# Reshaping a nanobody against Secreted in xylem 11

A phenylalanine projected from a helix of the target, Secreted in xylem 11 from Fusarium oxysporum, and rested against small side chains of the starting nanobody. All binding verdicts came from assessing predicted interfaces, so structures and outcomes alike were computed, not measured.

Target sequence: MADVSVSIGLLGLAHAEDWDSCHCMRYPDTQTANWCATNFACGDMGPGYTIKPGGDCSRLNGKSISGPDFFNVCRKHDSGNREADSCCTRWVDGVVVQSDGCFK

Starting nanobody: QVQLQESGGGLVQAGGSLRLSCAASGYTSSINVTAWYRQAPGKEREFVAAIADTGETDYADSVKGRFTISRDNAKNTVYLQMNSLKPEDTAVYYCAAATFDGDTYSDYWGQGTQVTVSS

Predicted starting complex, target first:
Amino acid sequence: MADVSVSIGLLGLAHAEDWDSCHCMRYPDTQTANWCATNFACGDMGPGYTIKPGGDCSRLNGKSISGPDFFNVCRKHDSGNREADSCCTRWVDGVVVQSDGCFK
Amino acid sequence: QVQLQESGGGLVQAGGSLRLSCAASGYTSSINVTAWYRQAPGKEREFVAAIADTGETDYADSVKGRFTISRDNAKNTVYLQMNSLKPEDTAVYYCAAATFDGDTYSDYWGQGTQVTVSS
């Protein structure tokens, strides 16, 4: 109970932008992943991230993926369309419990 | 370790064609994606086209329909066929490879090849 309240109070600092896996999206088909861009974007995130089965850029132990950071690296590796998004998810025990950018 | 060598650049008239090659050597089995980027004088480097080890391709909107990326696995070479060239395609073209060896990312870049399209 206290964890939920504290997390909500720190949302902009800890939880709103911390993800387990992300991929770049294509424009104008915002429901289609851009796997080539995802590979290069994952590399731009630096150490602590890798491509896992399924093609997503996934965090390794001890580090989360910043949603805004991943969005910015995606744009470097596609058509430069500023309206393209990134799809990020948080997983608990193999189940997606949060997502952002995946349903546009 | 991966080494990339571009070739095939040159001077061509608008409307013409060129084929760029990116020959990879070394630990090429670690390459997940090979891509072409370009940089014109005074501009930021921009994405052109990419091909994944799965065969999936992607193109910048400005080149879609005119450029085709392909791979010859026997030669460890990625090609960029550039048709209907325009003066705005003038740039240094760079080949890049994204590699993942286990959880370790590395990228590799060629030295670039100049493409000049005259009007």
């Amino acid at each position: 109970m206290a964890d939920v309240s504290v997390s909500i109070g720190l949302l902009g600092l800890a939880h709103a932008e911390d993800w387990d896996s992300c991929h770049c999206m294509r424009y104008p088909d915002t429901q289609t992943a851009n796997w080539c861009a995802t590979n290069f974007a994952c590399g731009d995130m630096g150490p602590g991230y890798t491509i896992k089965p399924g093609g997503d850029c996934s965090r390794l132990n001890g580090k989360s993926i910043s949603g805004p950071d991943f969005f910015n690296v995606c744009r470097k590796h596609d058509s430069g369309n500023r309206e393209a998004d990134s799809c990020c998810t948080r997983w608990v025990d193999g189940v997606v419990v949060q997502s952002d950018g995946c349903f546009k | 370790q991966v080494q990339l060598q571009e070739s095939g650049g040159g001077l061509v008239q608008a409307g013409g064609s060129l084929r760029l090659s990116c020959a990879a050597s070394g630990y090429t089995s670690s390459i997940n994606v090979t891509a072409w980027y370009r940089q014109a004088p005074g501009k930021e480097r921009e994405f052109v086209a990419a091909i994944a080890d799965t065969g999936e391709t992607d193109y910048a909107d400005s080149v879609k329909g005119r450029f085709t990326i392909s791979r010859d696995n026997a030669k460890n070479t990625v090609y960029l066929q550039m048709n209907s060239l325009k003066p705005e395609d003038t740039a240094v073209y760079y080949c890049a490879a994204a590699t993942f060896d286990g959880d370790t990312y590395s990228d590799y870049w060629g030295q670039g090849t100049q493409v000049t399209v005259s009007s």

Numbering ran sequentially along each chain, following no antibody scheme. The phenylalanine, target F40, met binder V33, A35, A96 and A98. The binder's CDR1 and CDR2 loops lay against target C36, CDR3 reached target T50 and I51, and the framework touched target H77. Each design made replacements in the best binder so far, the parent sequence.

## V33W, D103F and Y105A

This variant was predicted to bind the target far more tightly than the starting nanobody. In CDR1, W33 kept valine's contacts with target C36 and N39 but exchanged F40 for W35. In CDR3, position 103 traded packing against target L60 for a backbone hydrogen bond to T50, while A105 met target C42 and I51 instead of G43.

The binder also shifted, bringing its D107 near the like-charged target D44. A broader ring at 33 and less bulk at 105 may have improved the fit, but neither was tested alone. All three replacements entered the parent sequence.

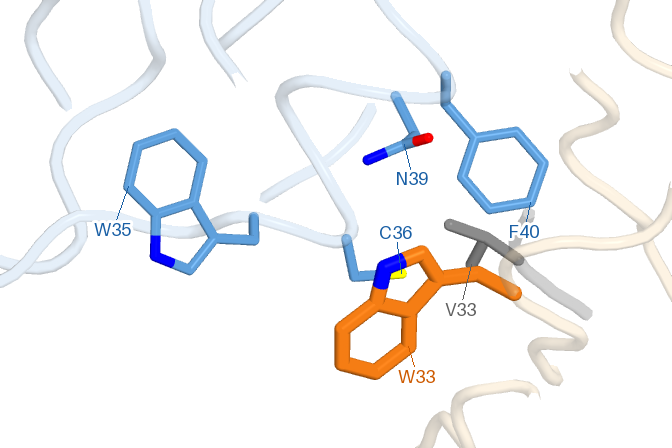
V33W beside target W35, C36, N39 and F40, with the old side chain gray, the new one orange and target residues blue. These views use one predicted model apiece and draw its polar contacts as dashes; the description keeps to bonds found in a majority of the models.

## A50Y

Set against the parent sequence, A50Y was a far weaker predicted binder. The CDR2 alanine had touched target C36, and with tyrosine the nanobody could not be placed reliably. The ring probably needed more room than this spot offered.

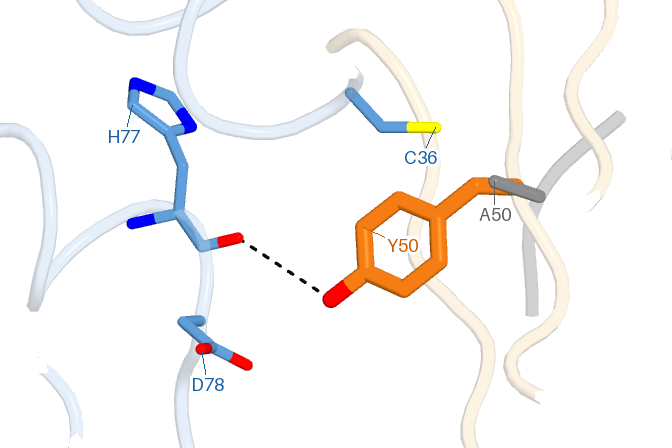
A50Y near target C36, H77 and D78.

## A105P

The computed effect of A105P on binding was strongly unfavorable. Alanine had fitted against target C42 and I51, whereas proline gave no dependable complex. Proline restricts the backbone and lacks an amide hydrogen, so it may have distorted CDR3.

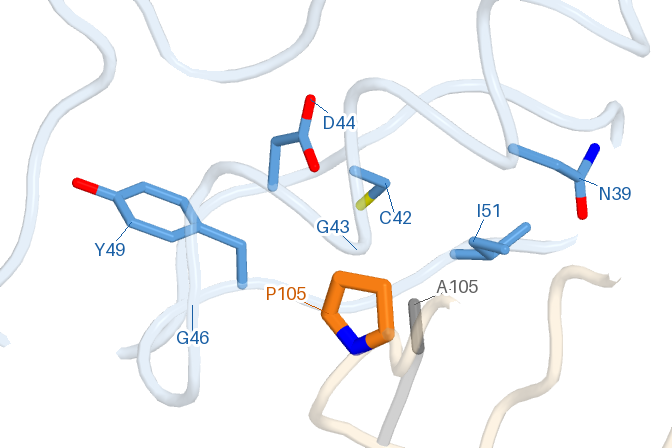
A105P laid onto the earlier pose, near target C42, G43 and I51.

## W33F, A105Q and D107I

The modelled complex was far weaker than that of the parent sequence, and its geometry was uncertain. The design shrank the ring facing target W35, lengthened the side chain beside target I51, and put a hydrocarbon where binder D107 had met target F40 and G43. Any of these could have been responsible.

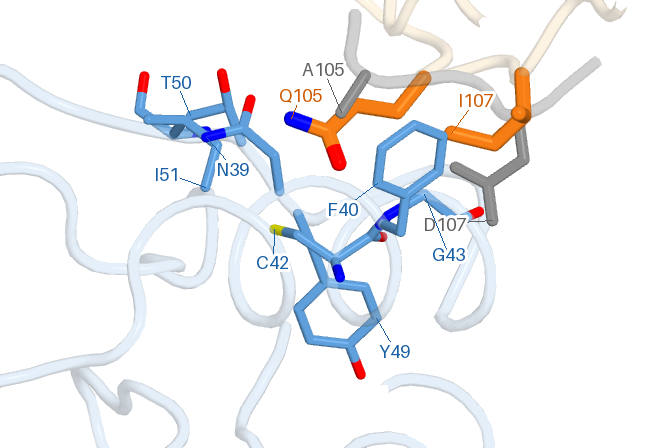
A105Q and D107I near target F40, C42, G43 and I51.

## W33S, A50Y and D107W

Compared with the parent sequence, this variant was expected to bind far more weakly. No convincing arrangement emerged. Serine removed the ring beside target W35, and tryptophan added bulk near target F40, although A50Y alone had already sufficed for a large predicted loss.

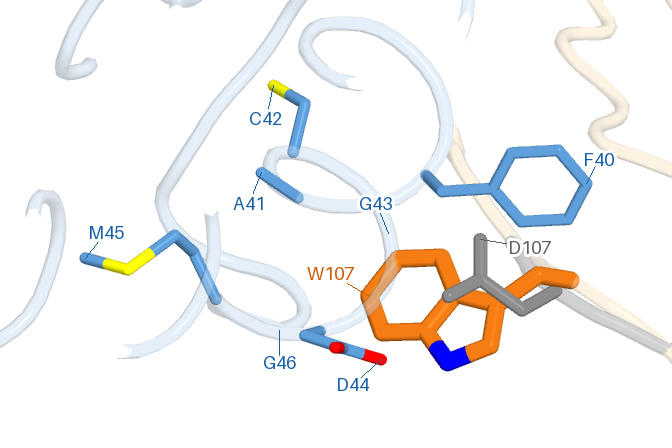
D107W laid onto the earlier pose, near target F40, G43 and D44.

## W33L, A98W and A105F

These replacements were strongly unfavorable for predicted binding. In the parent sequence, W33 had met target W35, A98 target N39 and F40, and A105 target C42 and I51. Large rings in place of both CDR3 alanines plausibly crowded the helix, but the model was too uncertain to show new contacts.

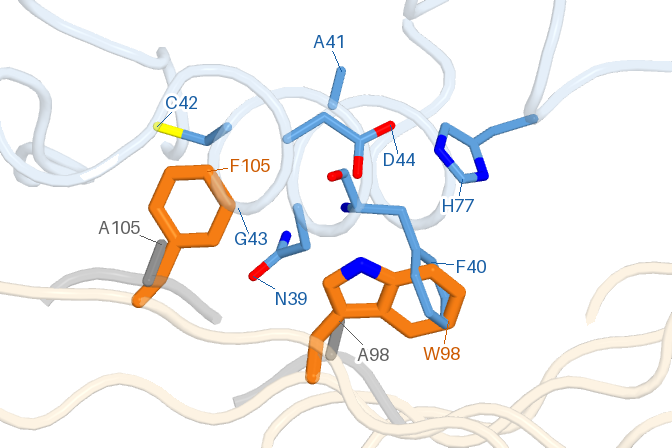
A98W and A105F laid onto the earlier pose, near target N39, F40 and C42.

## A50F

The A50F complex was predicted to hold far less tightly than that of the parent sequence. As with tyrosine, alanine's contact with target C36 gave way to an unreliable pose. Because phenylalanine lacks tyrosine's hydroxyl, the pair pointed to ring size as the problem.

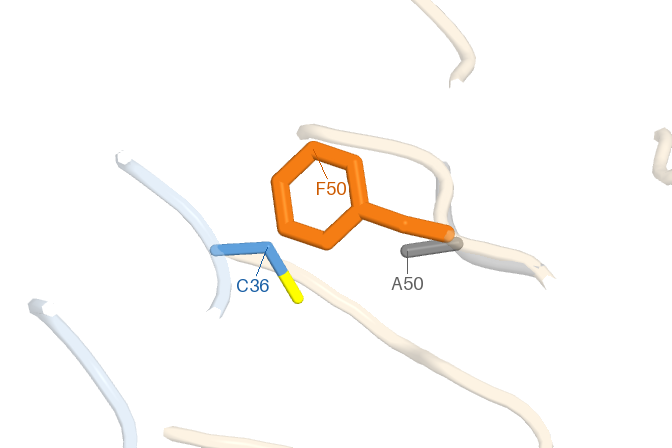
A50F beside target C36.

## D107N

Set against the parent sequence, D107N was a stronger predicted binder. The CDR3 aspartate had rested against target F40 and G43, close to the negative charge of target D44. Asparagine kept that packing and hydrogen-bonded to both D44 and the F40 backbone, although binder Y37 lost contact with F40.

An amide is about the size of a carboxylate but is neutral and can donate hydrogen bonds, so it probably turned a repulsion into an attraction. N107 joined the parent sequence.

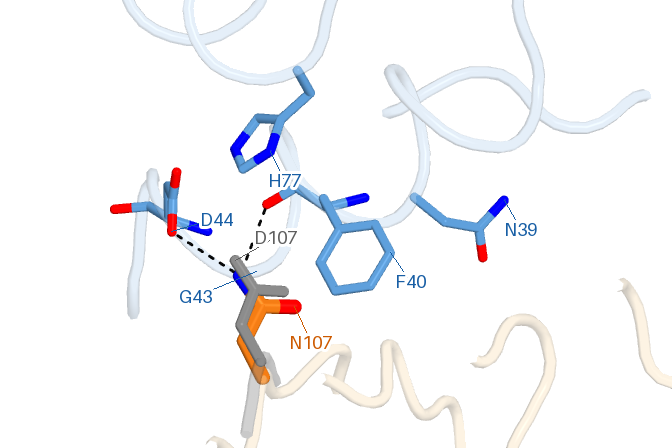
D107N among target F40, G43 and D44.

## D58H, F100Y and S106H

This combination was unfavorable for modelled binding. In CDR2, D58 had formed a salt bridge with target R26 and a hydrogen bond to target S79, whereas histidine only grazed target R26 and N34. In CDR3, Y100 added hydrogen bonds to target T50 and the I51 backbone, and position 106 still only brushed target G43. The lost salt bridge may have outweighed the gains.

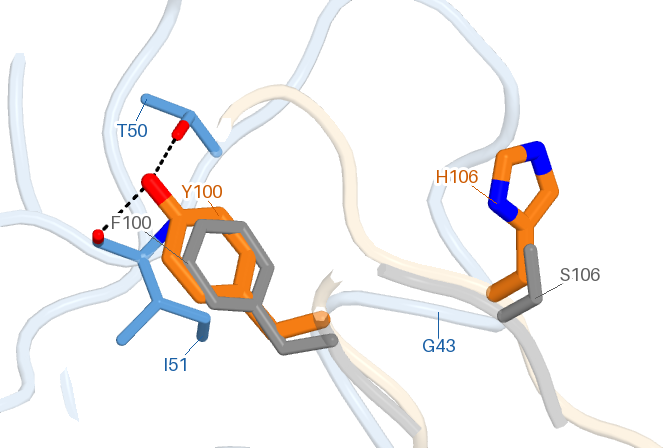
F100Y and S106H near target G43, T50 and I51.

## A98I

The A98I variant was predicted to bind less tightly than the parent sequence. Isoleucine touched target N39 and F40, as alanine had. Binder A105 lost target C42, while framework R45 and D61 gained hydrogen bonds to target S79 and Y27, respectively. The branched side chain may have nudged CDR3 out of its close fit.

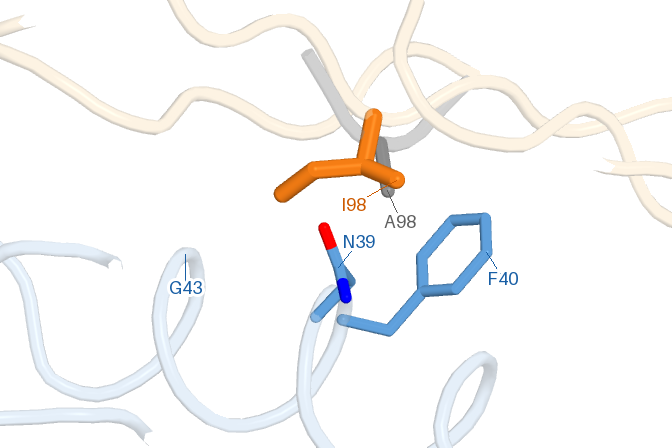
A98I against target N39, F40 and G43.

## D58W, A98Y and N107L

Relative to the parent sequence, this design was a far weaker computed binder, with no trustworthy placement. It removed the charge that paired with target R26 and the amide that bonded to target D44, and added a ring beside target F40. Their separate costs could not be distinguished.

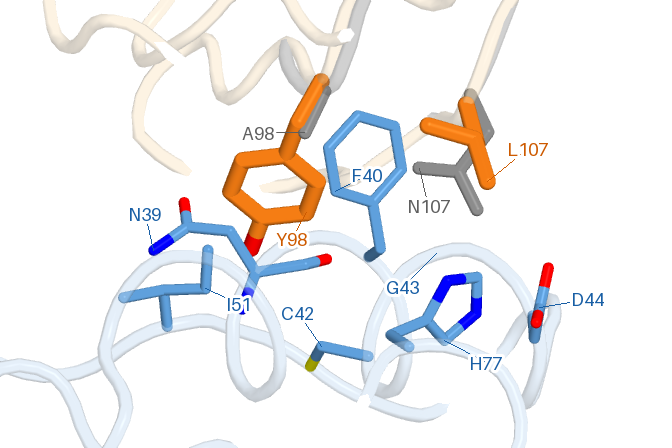
A98Y and N107L laid onto the earlier pose, near target N39, F40 and D44.

## A96Y

The predicted effect of A96Y on binding was strongly unfavorable. Alanine at the base of CDR3 had lain against target F40, and tyrosine left the complex poorly defined. Its ring likely competed for the space F40 occupied.

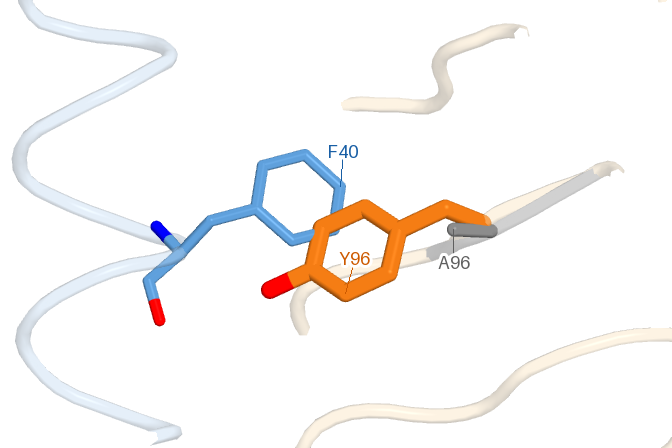
A96Y laid onto the earlier pose, beside target F40.

## W33V, F100R and D101G

This complex was modelled as weaker than that of the parent sequence. Binder V33 kept tryptophan's partners and added target F40, R100 still met target I51, and position 101 had no steady partner before or after. Binder F47, A50 and A52 gained packing around target W35 and C36, while binder A105 lost target I51. These contacts did not clearly explain the decline.

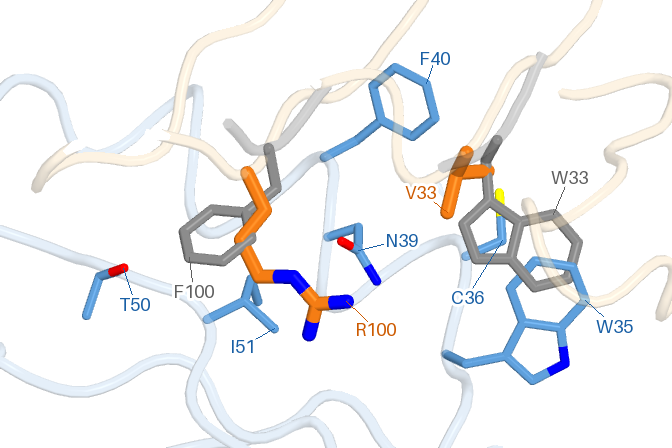
W33V and F100R near target W35, F40 and I51.

## F103L

Set against the parent sequence, F103L was a roughly equivalent predicted binder and was not carried forward. Leucine preserved the backbone hydrogen bond to target T50 and added contact with target L60. A main-chain bond needs no aromatic ring, which may explain the tolerance.

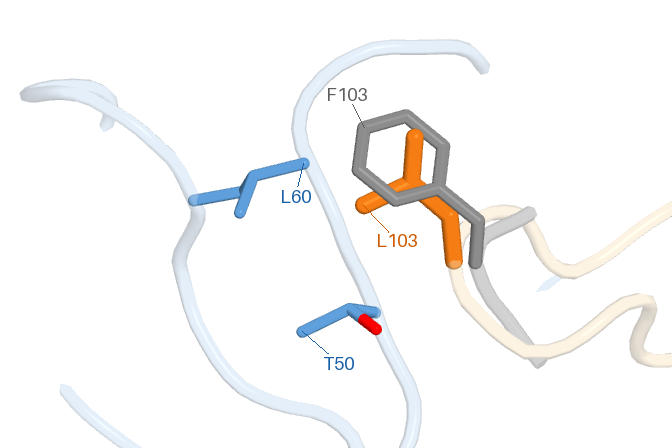
F103L near target T50 and L60.

## N107R

N107R was strongly unfavorable for computed binding. Asparagine had bonded to target D44 and the F40 backbone, but arginine yielded no reliable pose. Although its charge complemented D44, it was probably too long for this position.

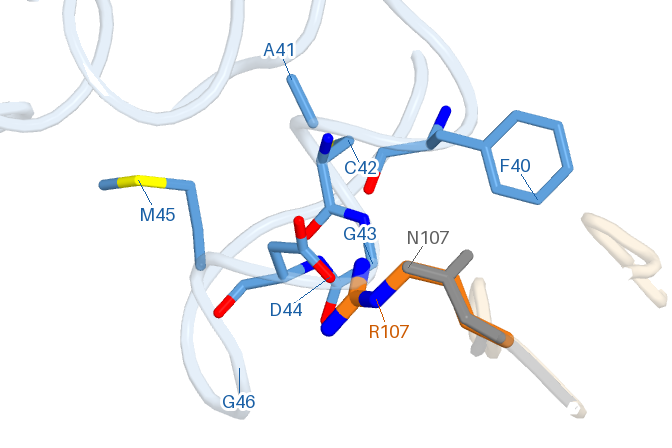
N107R laid onto the earlier pose, near target F40, G43 and D44.

## N107H

The N107H variant was expected to bind far less tightly than the parent sequence. Histidine still lay against target F40 and G43 and hydrogen-bonded to target D44, but the bond to the F40 backbone disappeared. Satisfying D44 alone was apparently insufficient, and the bulkier ring may also have fitted poorly.

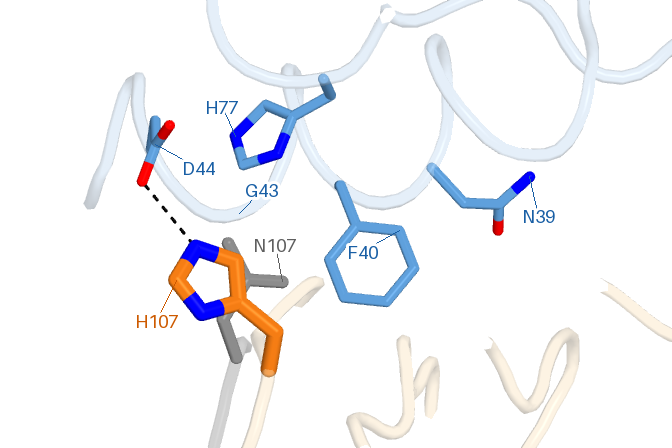
N107H among target F40, G43 and D44.

## W33I, E56W and A98I

Beside the parent sequence, this variant was a far weaker modelled binder, and its placement was unresolved. In CDR2, E56 had only skimmed target R26. A98I had been unfavorable alone, and either added bulk at 56 or loss of the ring facing target W35 may have deepened the loss.

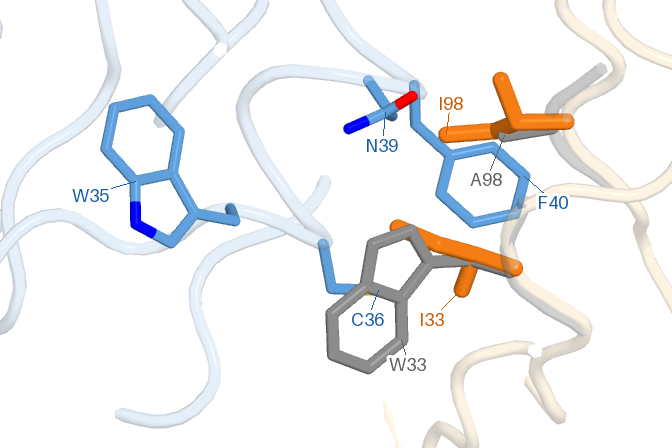
W33I and A98I laid onto the earlier pose, near target W35, N39 and F40.

## A98D

The effect of A98D on predicted binding was strongly unfavorable. Aspartate left alanine's partners, target N39 and F40, and scarcely reached target C36. As the binder moved, its W33 gained target F40, but N32 lost its hydrogen bond to target N39, and A105 lost target C42 and I51. Burying a charge beside F40 was probably too costly.

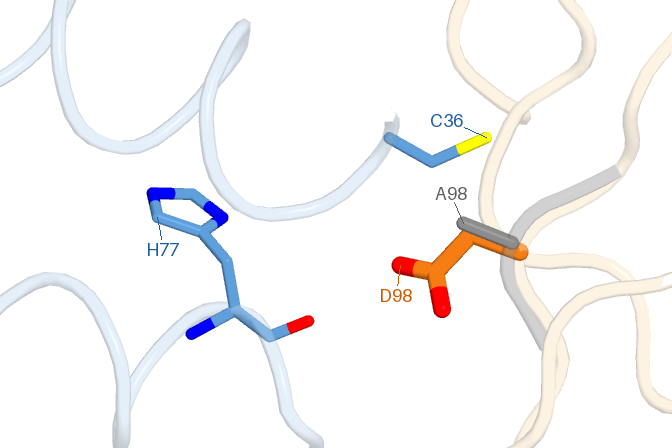
A98D near target C36 and H77, with the old binder laid onto the new pose.

## N107I

The N107I complex was computed to be far weaker than that of the parent sequence. The binder shifted, and isoleucine retained only the packing against target F40. Its hydrocarbon side chain could make none of asparagine's hydrogen bonds, a likely reason for the loss.

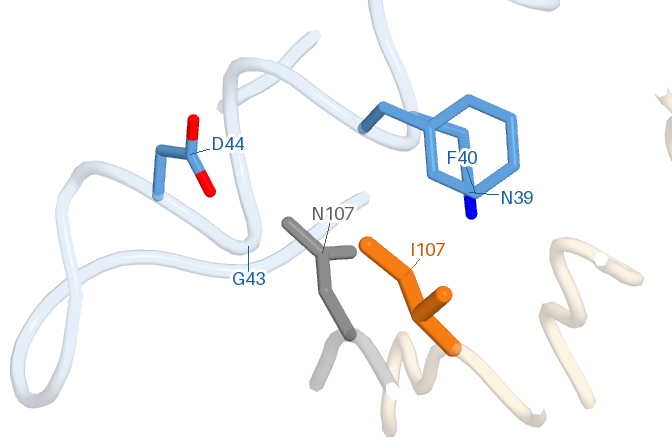
N107I near target F40, G43 and D44.

## What the target wanted from a binder

The best design overall carried V33W, D103F, Y105A and D107N, and was predicted to bind far better than the start, with a confidently modelled interface.

Final nanobody: QVQLQESGGGLVQAGGSLRLSCAASGYTSSINWTAWYRQAPGKEREFVAAIADTGETDYADSVKGRFTISRDNAKNTVYLQMNSLKPEDTAVYYCAAATFDGFTASNYWGQGTQVTVSS

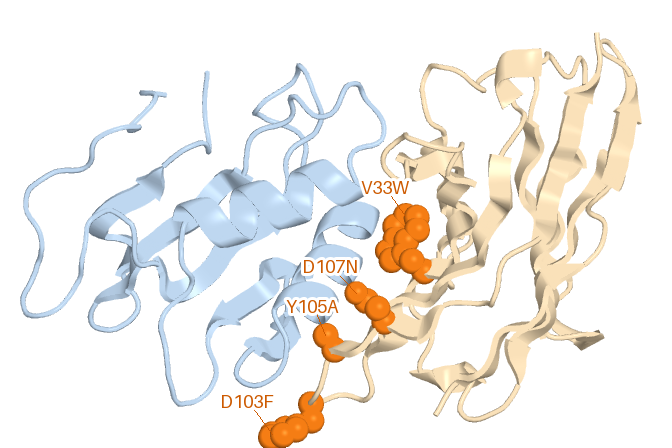
The final complex, with the target pale blue, the binder pale orange and side chains that differed from the start as orange spheres.

The predictions favored small binder side chains against the target helix: alanine at 50 facing C36, and at 96 and 98 facing F40. The clearest single gain was asparagine at 107, a compact, neutral partner for target D44 and the F40 backbone. Tryptophan at 33, beside target W35, and alanine at 105, beside target C42 and I51, belonged to a favored combination, though their individual shares stayed unknown.

The favored interface also kept binder N32 bonded to target N39, Y37 to target H77 and D58 to target R26, with F100 against target I51, although none was tested alone. Position 103 accepted phenylalanine or leucine. The predictions argued against rings at 50 or 96, bulk or negative charge at 98, proline at 105, and charged, bulkier or purely hydrophobic side chains at 107.